# Minibinder substitutions against Coriobacteriia PilT

The target is a protein from Coriobacteriia annotated as twitching motility protein PilT, and the sequence used may be a single domain of it.

Target sequence: MERYLLDANIFITSEHHIPQDIFESFWLELGNTLESGVAVLHQTVVDELKRKKDPLVDWIGSLDGVEAMPASDKTLEKYLEVCAWADGQSYEPRALREFKDETRADAWLCAEALASNLTLVTYETPSNSLKRVKIPNVCEGLGARHVDGFDFMRAQGFRF

Starting binder, 64 residues: SLEEKIKDVLEKMKDPFSPDEIEEILEVAKEVNPSVILRFIKRNKDNPSKIKRFIKKIKRRLSR

In silico complex, binder last:
Amino acid sequence: MERYLLDANIFITSEHHIPQDIFESFWLELGNTLESGVAVLHQTVVDELKRKKDPLVDWIGSLDGVEAMPASDKTLEKYLEVCAWADGQSYEPRALREFKDETRADAWLCAEALASNLTLVTYETPSNSLKRVKIPNVCEGLGARHVDGFDFMRAQGFRF
Amino acid sequence: SLEEKIKDVLEKMKDPFSPDEIEEILEVAKEVNPSVILRFIKRNKDNPSKIKRFIKKIKRRLSR
């Protein structure tokens, strides 16, 4: 069974546009994917939400049996490979510094997708811009699978 | 500094790295991410040949 790794923007951008008090069924469906283990929550995403004091931390805490996946030794090696891949592209120095900031989840998520053979789910779209390192471009460059958030929702049967 | 910590760990290993090898590792760490390289080295302190092979792998990616 295919397992999915959720980018931080699946939570943050969805809350902004699909707020919990209006779209309860979406958040129930998303929670179900995490509780079943079909979707994976990464510790770097949780840490980012906690640093921002985002109320999504409370929603995550309400879920039954959901444990954030920590980065393993294999994921640490993949993280360095992801960073080196980005360094070998023509990105602007600021884009590289932001992407390689180890408190940012993006590079860790790409690394975990490779290390744990997970399909990364993101609202980001690929870009030819050298001003930001985008998750789809990284995945395509390194051979990690990725899908957009709506394809994930269709695959999981989300209906509202 | 993170570079000083990396050098210290490499010098204290049972089979220590040569000065040229240490300089190579420091250059890769500076370019990629010295904090995470330090974590990798500490996790693999009992396997210096793995560290050497991995640093060469990373360096090849940087040279593309």

The site is a largely helical surface where the target's hydrophobic L76, Y79, L80, C83 and A84 lie among the acidic D73, E77, E81 and D87, with K100 and E102 nearby. The binder meets it with helices 2, 3 and 4 and the loop between helices 2 and 3. Below, residues numbered up to 64 are the binder's, and all higher numbers are the target's.

All structures and binding effects here are computed predictions, not laboratory measurements. Each step makes substitutions in the parent, meaning the best design so far, and is compared with it.

## Step 1: N33Y/R64N

With N33Y/R64N, binding would probably be severely compromised. In the parent, the binder's loop residue N33 hydrogen bonds to the target's Y79 and the backbone of K100, while the terminal R64 only grazes G88. The variant has no reliable pose. Replacing a small, well-connected amide with a bulky ring is the likelier cause, though the substitutions are not separated.

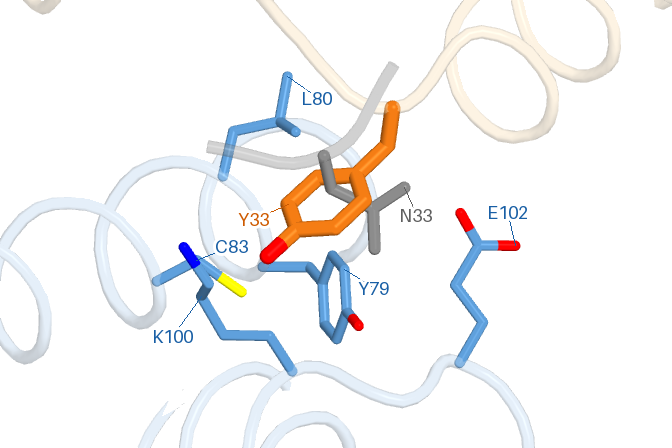
N33Y near target Y79, K100 and E102, with the old side chain gray, the new one orange and target residues blue. Each close-up shows one of several predicted models, with close polar atoms joined by dashes; the text counts only contacts that most of the models share.

## Step 2: N33W/S35F/F40L

For the N33W/S35F/F40L variant, predicted affinity declines sharply, and no dependable complex emerges. Large aromatics replace both N33 and S35, which hydrogen bonds to target E102 from helix 3. Leucine also shortens the side chain that rests on E77 and L80. The rings plausibly crowd the polar patch around K100 and E102.

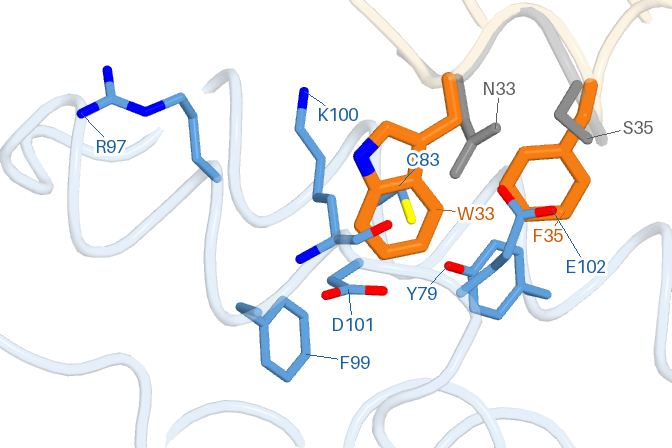
N33W and S35F laid onto the parent's pose, near target Y79, K100 and E102.

## Step 3: V32T/F54L

For the binder carrying V32T/F54L, predicted association is favored over the parent. In helix 2, T32 keeps valine's packing on target C83 and A84 but loses L80 and the backbone hydrogen bond to K100. In helix 4, L54 touches only E77, where phenylalanine also reached L80 and E81.

Elsewhere, N33 gains a hydrogen bond to E102, N44 gains one to D73, and F40 shifts from L80 to L76. The K50 salt bridge to E77 and the I58 contact with A84 disappear. The pair may let the binder settle into better polar contacts. This variant becomes the parent.

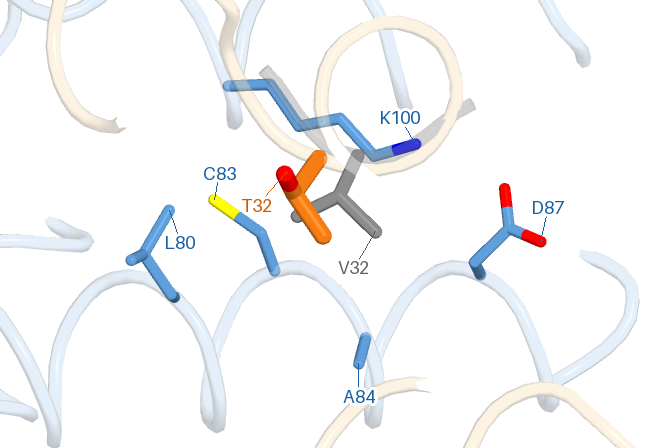
V32T beside target L80, C83, A84, D87 and K100.

## Step 4: E31Y/N33Y/I58H

If E31Y/N33Y/I58H were introduced, binding would probably be much weaker. The parent's E31, in helix 2, sits near the like-charged D87 and hydrogen bonds to K100 through its backbone. Tyrosine removes that charge, but N33Y again replaces the loop's amide, and I58H puts a polar ring where helix 4 packs on L80 and E81. The variant cannot be placed with confidence, so individual effects are unknown.

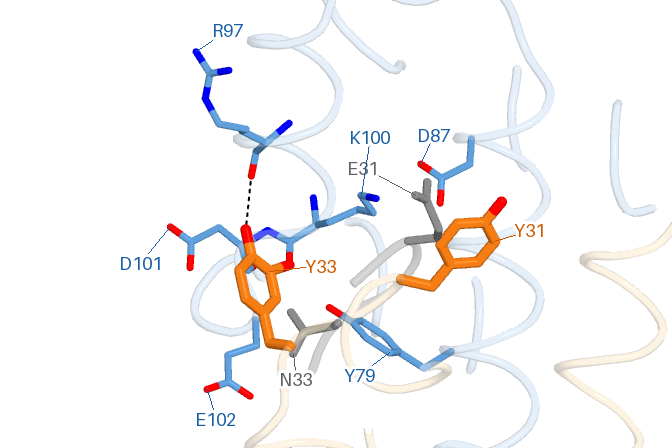
N33Y and E31Y near target Y79, D87, K100 and E102.

## Step 5: F40Y/I58L

For F40Y/I58L, the computed affinity improves. Y40, in helix 3, keeps the ring's packing on target L76 and E77 and adds a hydrogen bond to E77. L58 touches L80 and E81 as isoleucine did. Tyrosine suits a spot where a hydrophobic residue borders a carboxylate, although leucine's different shape may also contribute. Both substitutions pass into the new parent.

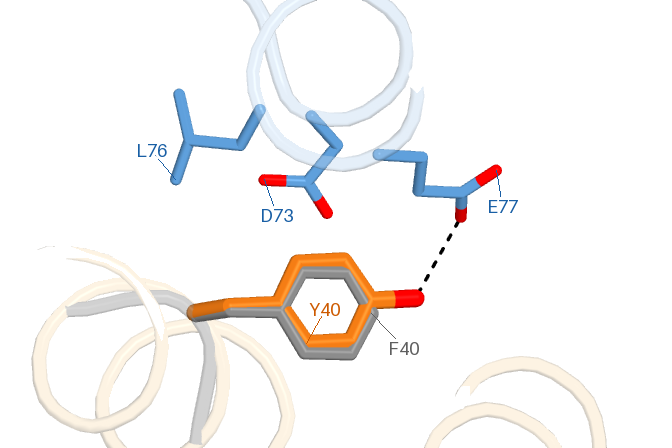
F40Y with target D73, L76 and E77.

## Step 6: I37L/R61F

With I37L/R61F, modelled association is on par with the parent. L37, in helix 3, packs on target L80 just as isoleucine does. F61, near the end of helix 4, keeps arginine's contacts with A84 and W85 and adds E81 and L142. The broader packing brings no net gain, perhaps because it costs a positive charge beside an acidic surface. The parent stays.

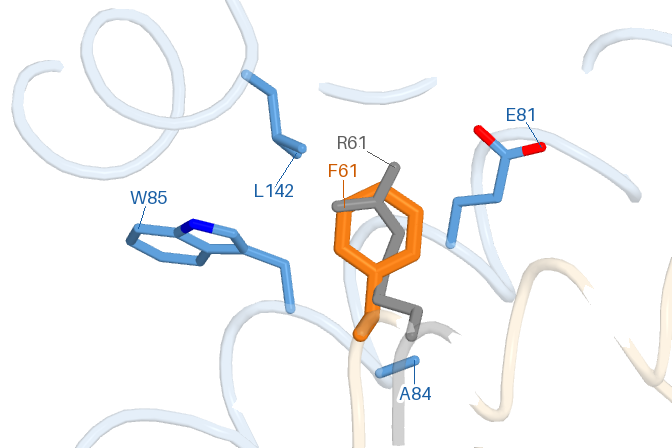
R61F among target E81, A84, W85 and L142.

## Step 7: K50D/L58M

K50D/L58M would probably weaken binding greatly. The parent's K50, in helix 4, forms a salt bridge with target D73, whereas D50 makes no stable contact. M58 keeps L80 and trades E81 for A84. T32 regains a backbone hydrogen bond to K100, but the N33–E102, Y40–E77 and N44–D73 hydrogen bonds all go. Reversing a charge that faces an acidic patch is a plausible cause of this wider disruption.

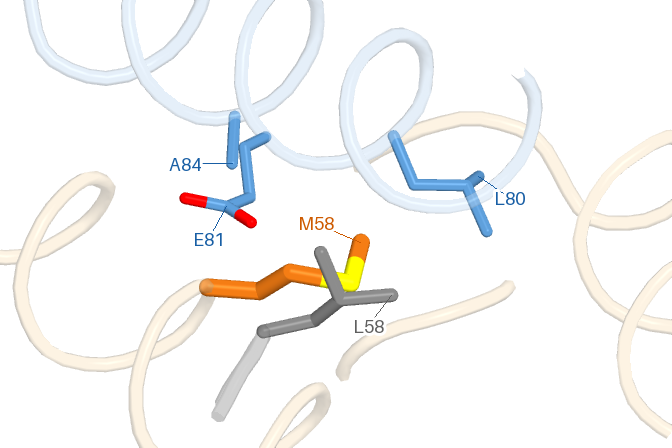
L58M against target L80, E81 and A84.

## Step 8: S35M/R43K

For the S35M/R43K variant, predicted affinity holds steady. M35 packs against target E102 in place of serine's hydrogen bond. K43, in helix 3, gives up arginine's salt bridge with D73 and only brushes A71, S72, D73 and L76. Neither original interaction appears essential, possibly because other binder residues also engage E102 and D73. The parent is retained.

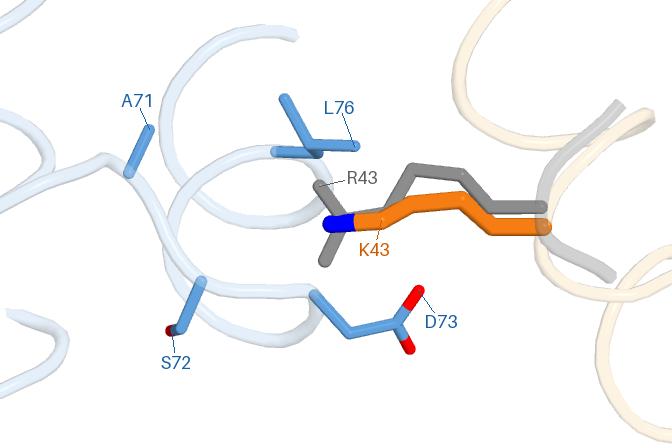
R43K near target A71, S72, D73 and L76.

## Step 9: V36L/R61K

For the binder carrying V36L/R61K, predicted association is strongly disfavored. The parent's V36, in helix 3, nestles against target L76, Y79, L80 and W108. Leucine exchanges W108 for E102, while K61 keeps A84 and W85 and adds E81.

The E31 backbone bond to K100 is lost, along with the packing of T32 on A84 and N33 on Y79. This suggests that the longer leucine pushes the neighboring segment out of position, though R61K may contribute.

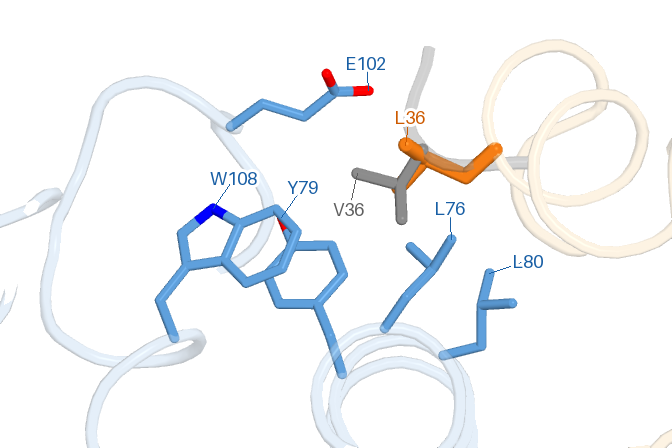
V36L with target L76, Y79, L80, E102 and W108.

## Step 10: N33D/S35N/R61P

If N33D/S35N/R61P were made, binding would probably suffer badly. D33 keeps its contacts with target Y79 but loses the hydrogen bonds to E102 and the K100 backbone. Aspartate lacks asparagine's donor group and is likely to repel E102, which N35 now hardly reaches. P61 leaves A84 and W85 and may distort helix 4, where L62 moves from D87 to E81.

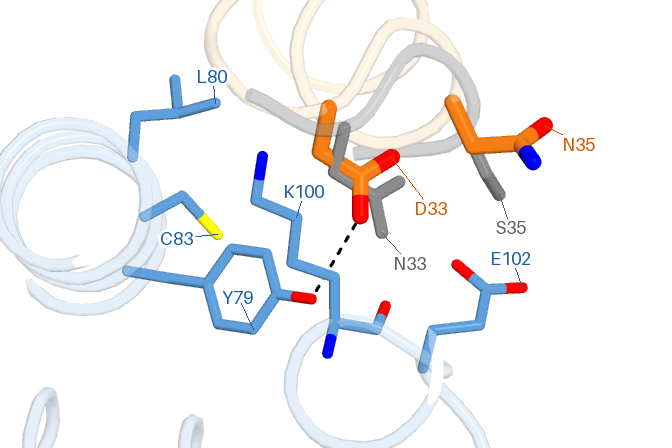
N33D and S35N near target Y79, K100 and E102.

## Step 11: E31I/I37Y/R39P

For E31I/I37Y/R39P, the computed affinity falls steeply. I31 loses the backbone bond to target K100, Y37 shifts from L80 to L76, and P39 gives up arginine's packing on L76. N33 and S35 both release E102, and K57 stops packing on E81. A proline within helix 3 and a larger residue at 37 could each disturb how that helix sits.

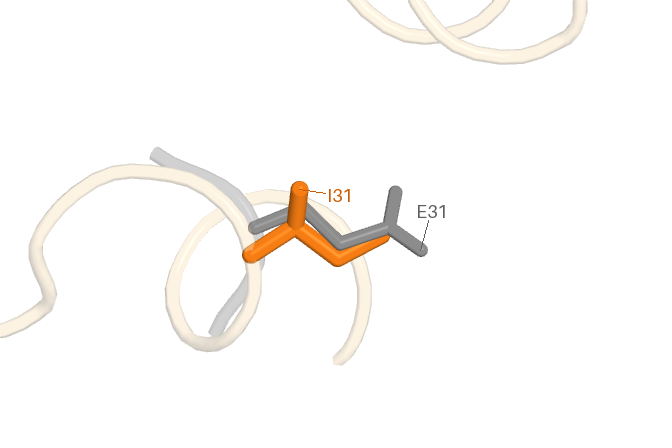
E31I, with the parent binder laid onto the variant's pose and no target residue close enough to be drawn.

## Step 12: K57R/L58K

With K57R/L58K, modelled association is far less favorable than the parent's. In helix 4, R57 forms a salt bridge with target E77, replacing lysine's bridge and packing with E81. K58 takes over the E81 bridge while still touching L80. R43 gains a hydrogen bond to the A71 backbone, but the E31–K100 bond and the T32–A84 and N33–Y79 packing are lost. The new bridges may not repay the cost of placing a charge against hydrophobic L80.

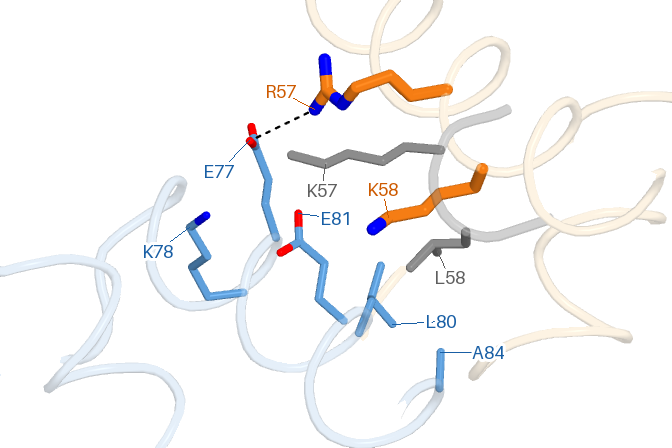
L58K and K57R facing target E77, L80 and E81.

## Step 13: E31D/L58K

E31D/L58K would probably compromise binding severely, and the variant has no trustworthy pose. Aspartate shortens the side chain at 31 while keeping its negative charge near target D87. Lysine again replaces the leucine on L80 and E81. L58K is common to this step and the last, which casts suspicion on it without clearing E31D.

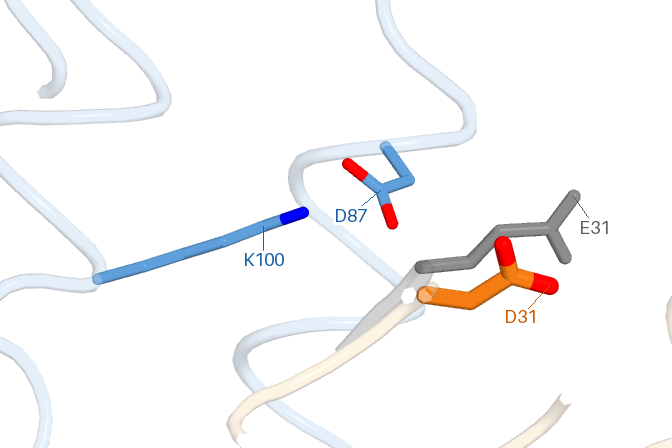
E31D near target D87 and K100.

## Step 14: V36E/K50Y

For the V36E/K50Y variant, predicted affinity drops sharply, with no well-defined complex. Glutamate would bring a charge into the hydrophobic hollow formed by target L76, Y79, L80 and W108. Tyrosine at 50 cannot form the salt bridge with D73. Either could account for the result.

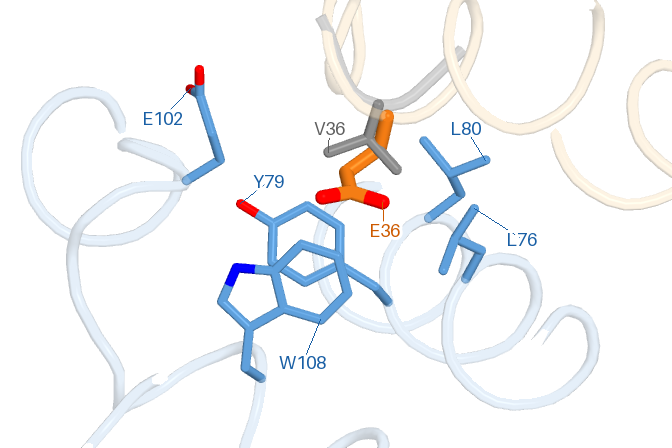
V36E laid onto the parent's pose, among target L76, Y79, L80 and W108.

## Step 15: V36W/N44F

For the binder carrying V36W/N44F, predicted association is heavily disfavored, and its placement is again uncertain. Tryptophan is hydrophobic but probably too large for the space valine fills. Further along helix 3, phenylalanine removes the group with which N44 hydrogen bonds to target D73.

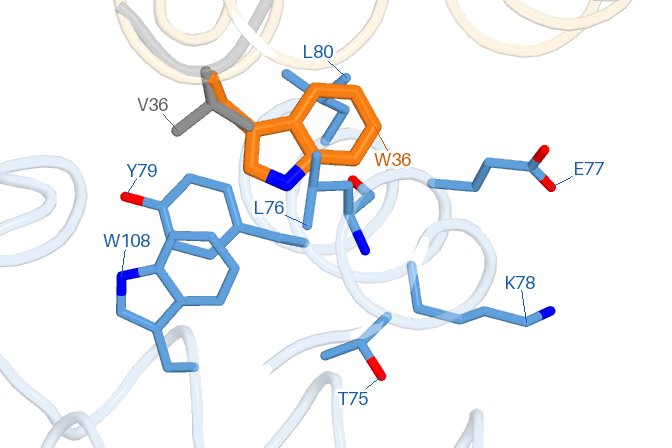
V36W laid onto the parent's pose, near target L76, Y79, L80 and W108.

## Step 16: S35N/Y40F/L62M

If S35N/Y40F/L62M were made, binding would probably weaken. N35 preserves the hydrogen bond to target E102, and M62, at the end of helix 4, preserves packing on A84 and D87. F40 still touches E77 but loses both the hydrogen bond to it and the L76 contact.

K50 gains a bridge to E77, L58 reaches A84, and R61 trades W85 for E81. Together with step 5, this points to a benefit from the Y40 hydroxyl, although neither step isolates it.

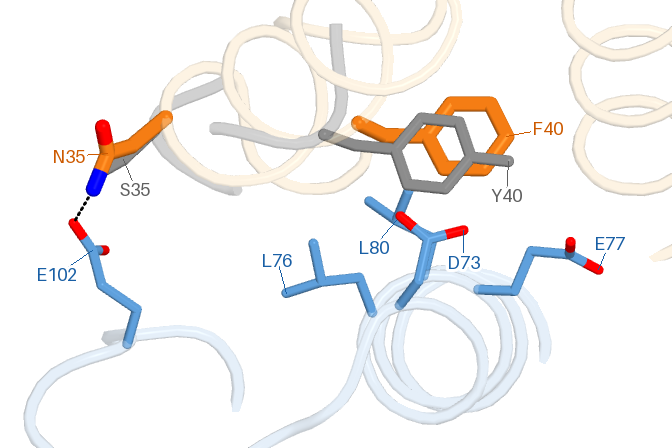
Y40F and S35N with target L76, E77 and E102.

## Step 17: E31K/V36L

For E31K/V36L, the computed affinity declines greatly. K31 retains the backbone bond to target K100 and gains nothing. L36 again reaches E102, this time keeping W108 and losing L80. New K50–E77, L58–A84 and R61–E81 contacts do not compensate. As in step 9, leucine seems to fit the hollow less well than valine, though lysine's share is unknown.

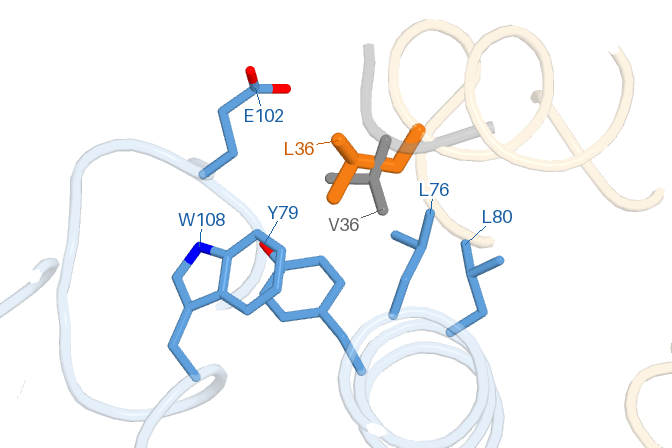
V36L among target L76, Y79, L80, E102 and W108.

## Step 18: E31D/N33D

With E31D/N33D, modelled association is strongly disfavored, and no reliable pose is found. D33 removes the amide that serves target Y79, K100 and E102 in the parent, while D31 remains acidic near D87. The loss of hydrogen bond donation, along with added charge repulsion, is a reasonable explanation.

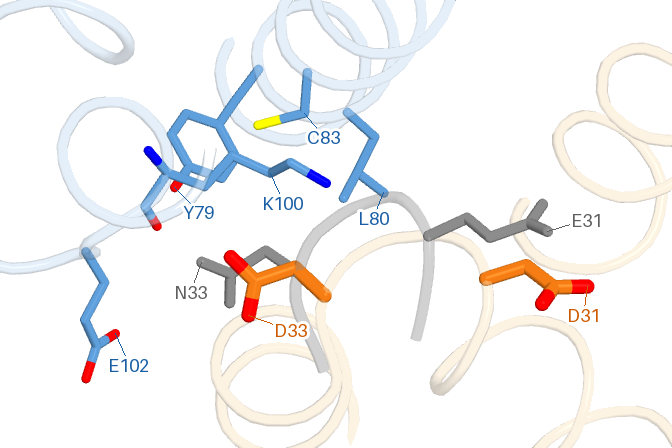
N33D and E31D near target Y79, K100 and E102.

## Step 19: E31R/R43E/K57R

E31R/R43E/K57R would probably improve binding. R31 keeps the backbone bond to target K100 and now packs on D87 and forms a salt bridge with it, which K31 did not do in step 17. R57 bridges E77 as well as E81, so K57R is at least tolerated when L58 stays in place.

E43 replaces a salt bridge with a like charge near D73. The contacts show no benefit from this, and the arginines may simply outweigh it. All three substitutions are carried forward.

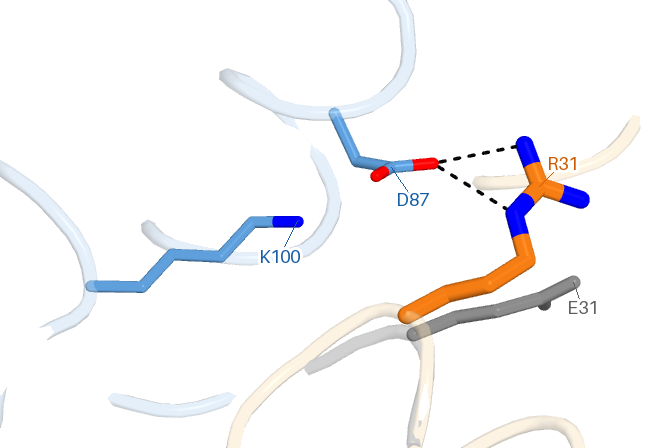
E31R with target D87 and K100.

## The resulting design

The best design is the step 19 variant, which carries E31R/V32T/F40Y/R43E/F54L/K57R/I58L relative to the start. It is predicted to bind far better than the starting binder, with a confidently modelled interface.

Final sequence: SLEEKIKDVLEKMKDPFSPDEIEEILEVAKRTNPSVILRYIKENKDNPSKIKRLIKRLKRRLSR

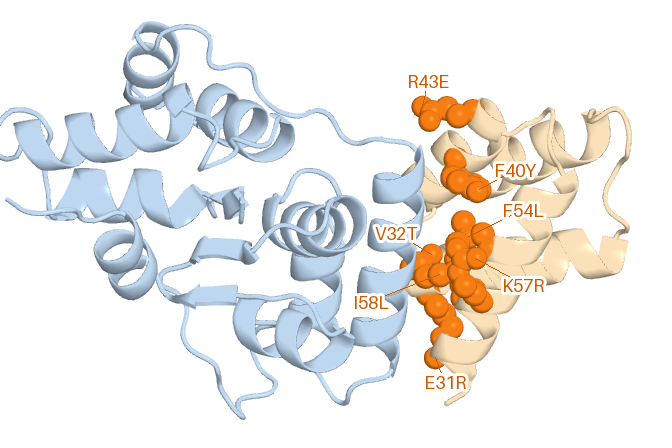
The final complex, with the target pale blue, the binder pale orange and side chains that differ from the start as orange spheres.

## What this target wants from a binder

The predictions favor compact hydrophobic side chains at the center of the site. Binder V36 fits against target Y79, L80 and W108, and every variant with a larger or charged residue there fares much worse. Isoleucine or leucine at 37 and leucine at 58 cover L80, with T32 on C83 and A84 and L54 on E77.

Around this center, the predictions favor hydrogen bond donors and positive charges. N33 ties together target Y79, K100 and E102, and Y40 combines packing on L76 with a hydrogen bond to E77. N44 and K50 engage D73, R57 spans E77 and E81, and R31 reaches D87. Positions 35, 43 and 61 appear more tolerant, and extra contacts alone do not ensure a gain.

The changes to avoid are aromatics or aspartate at 33, anything bulkier than valine at 36, lysine at 58, loss of the positive charge at 50, and proline in the contacting helices. Every substitution was tested alongside others, so these preferences are inferences, firmest at 33 and 36, where the pattern recurs most consistently.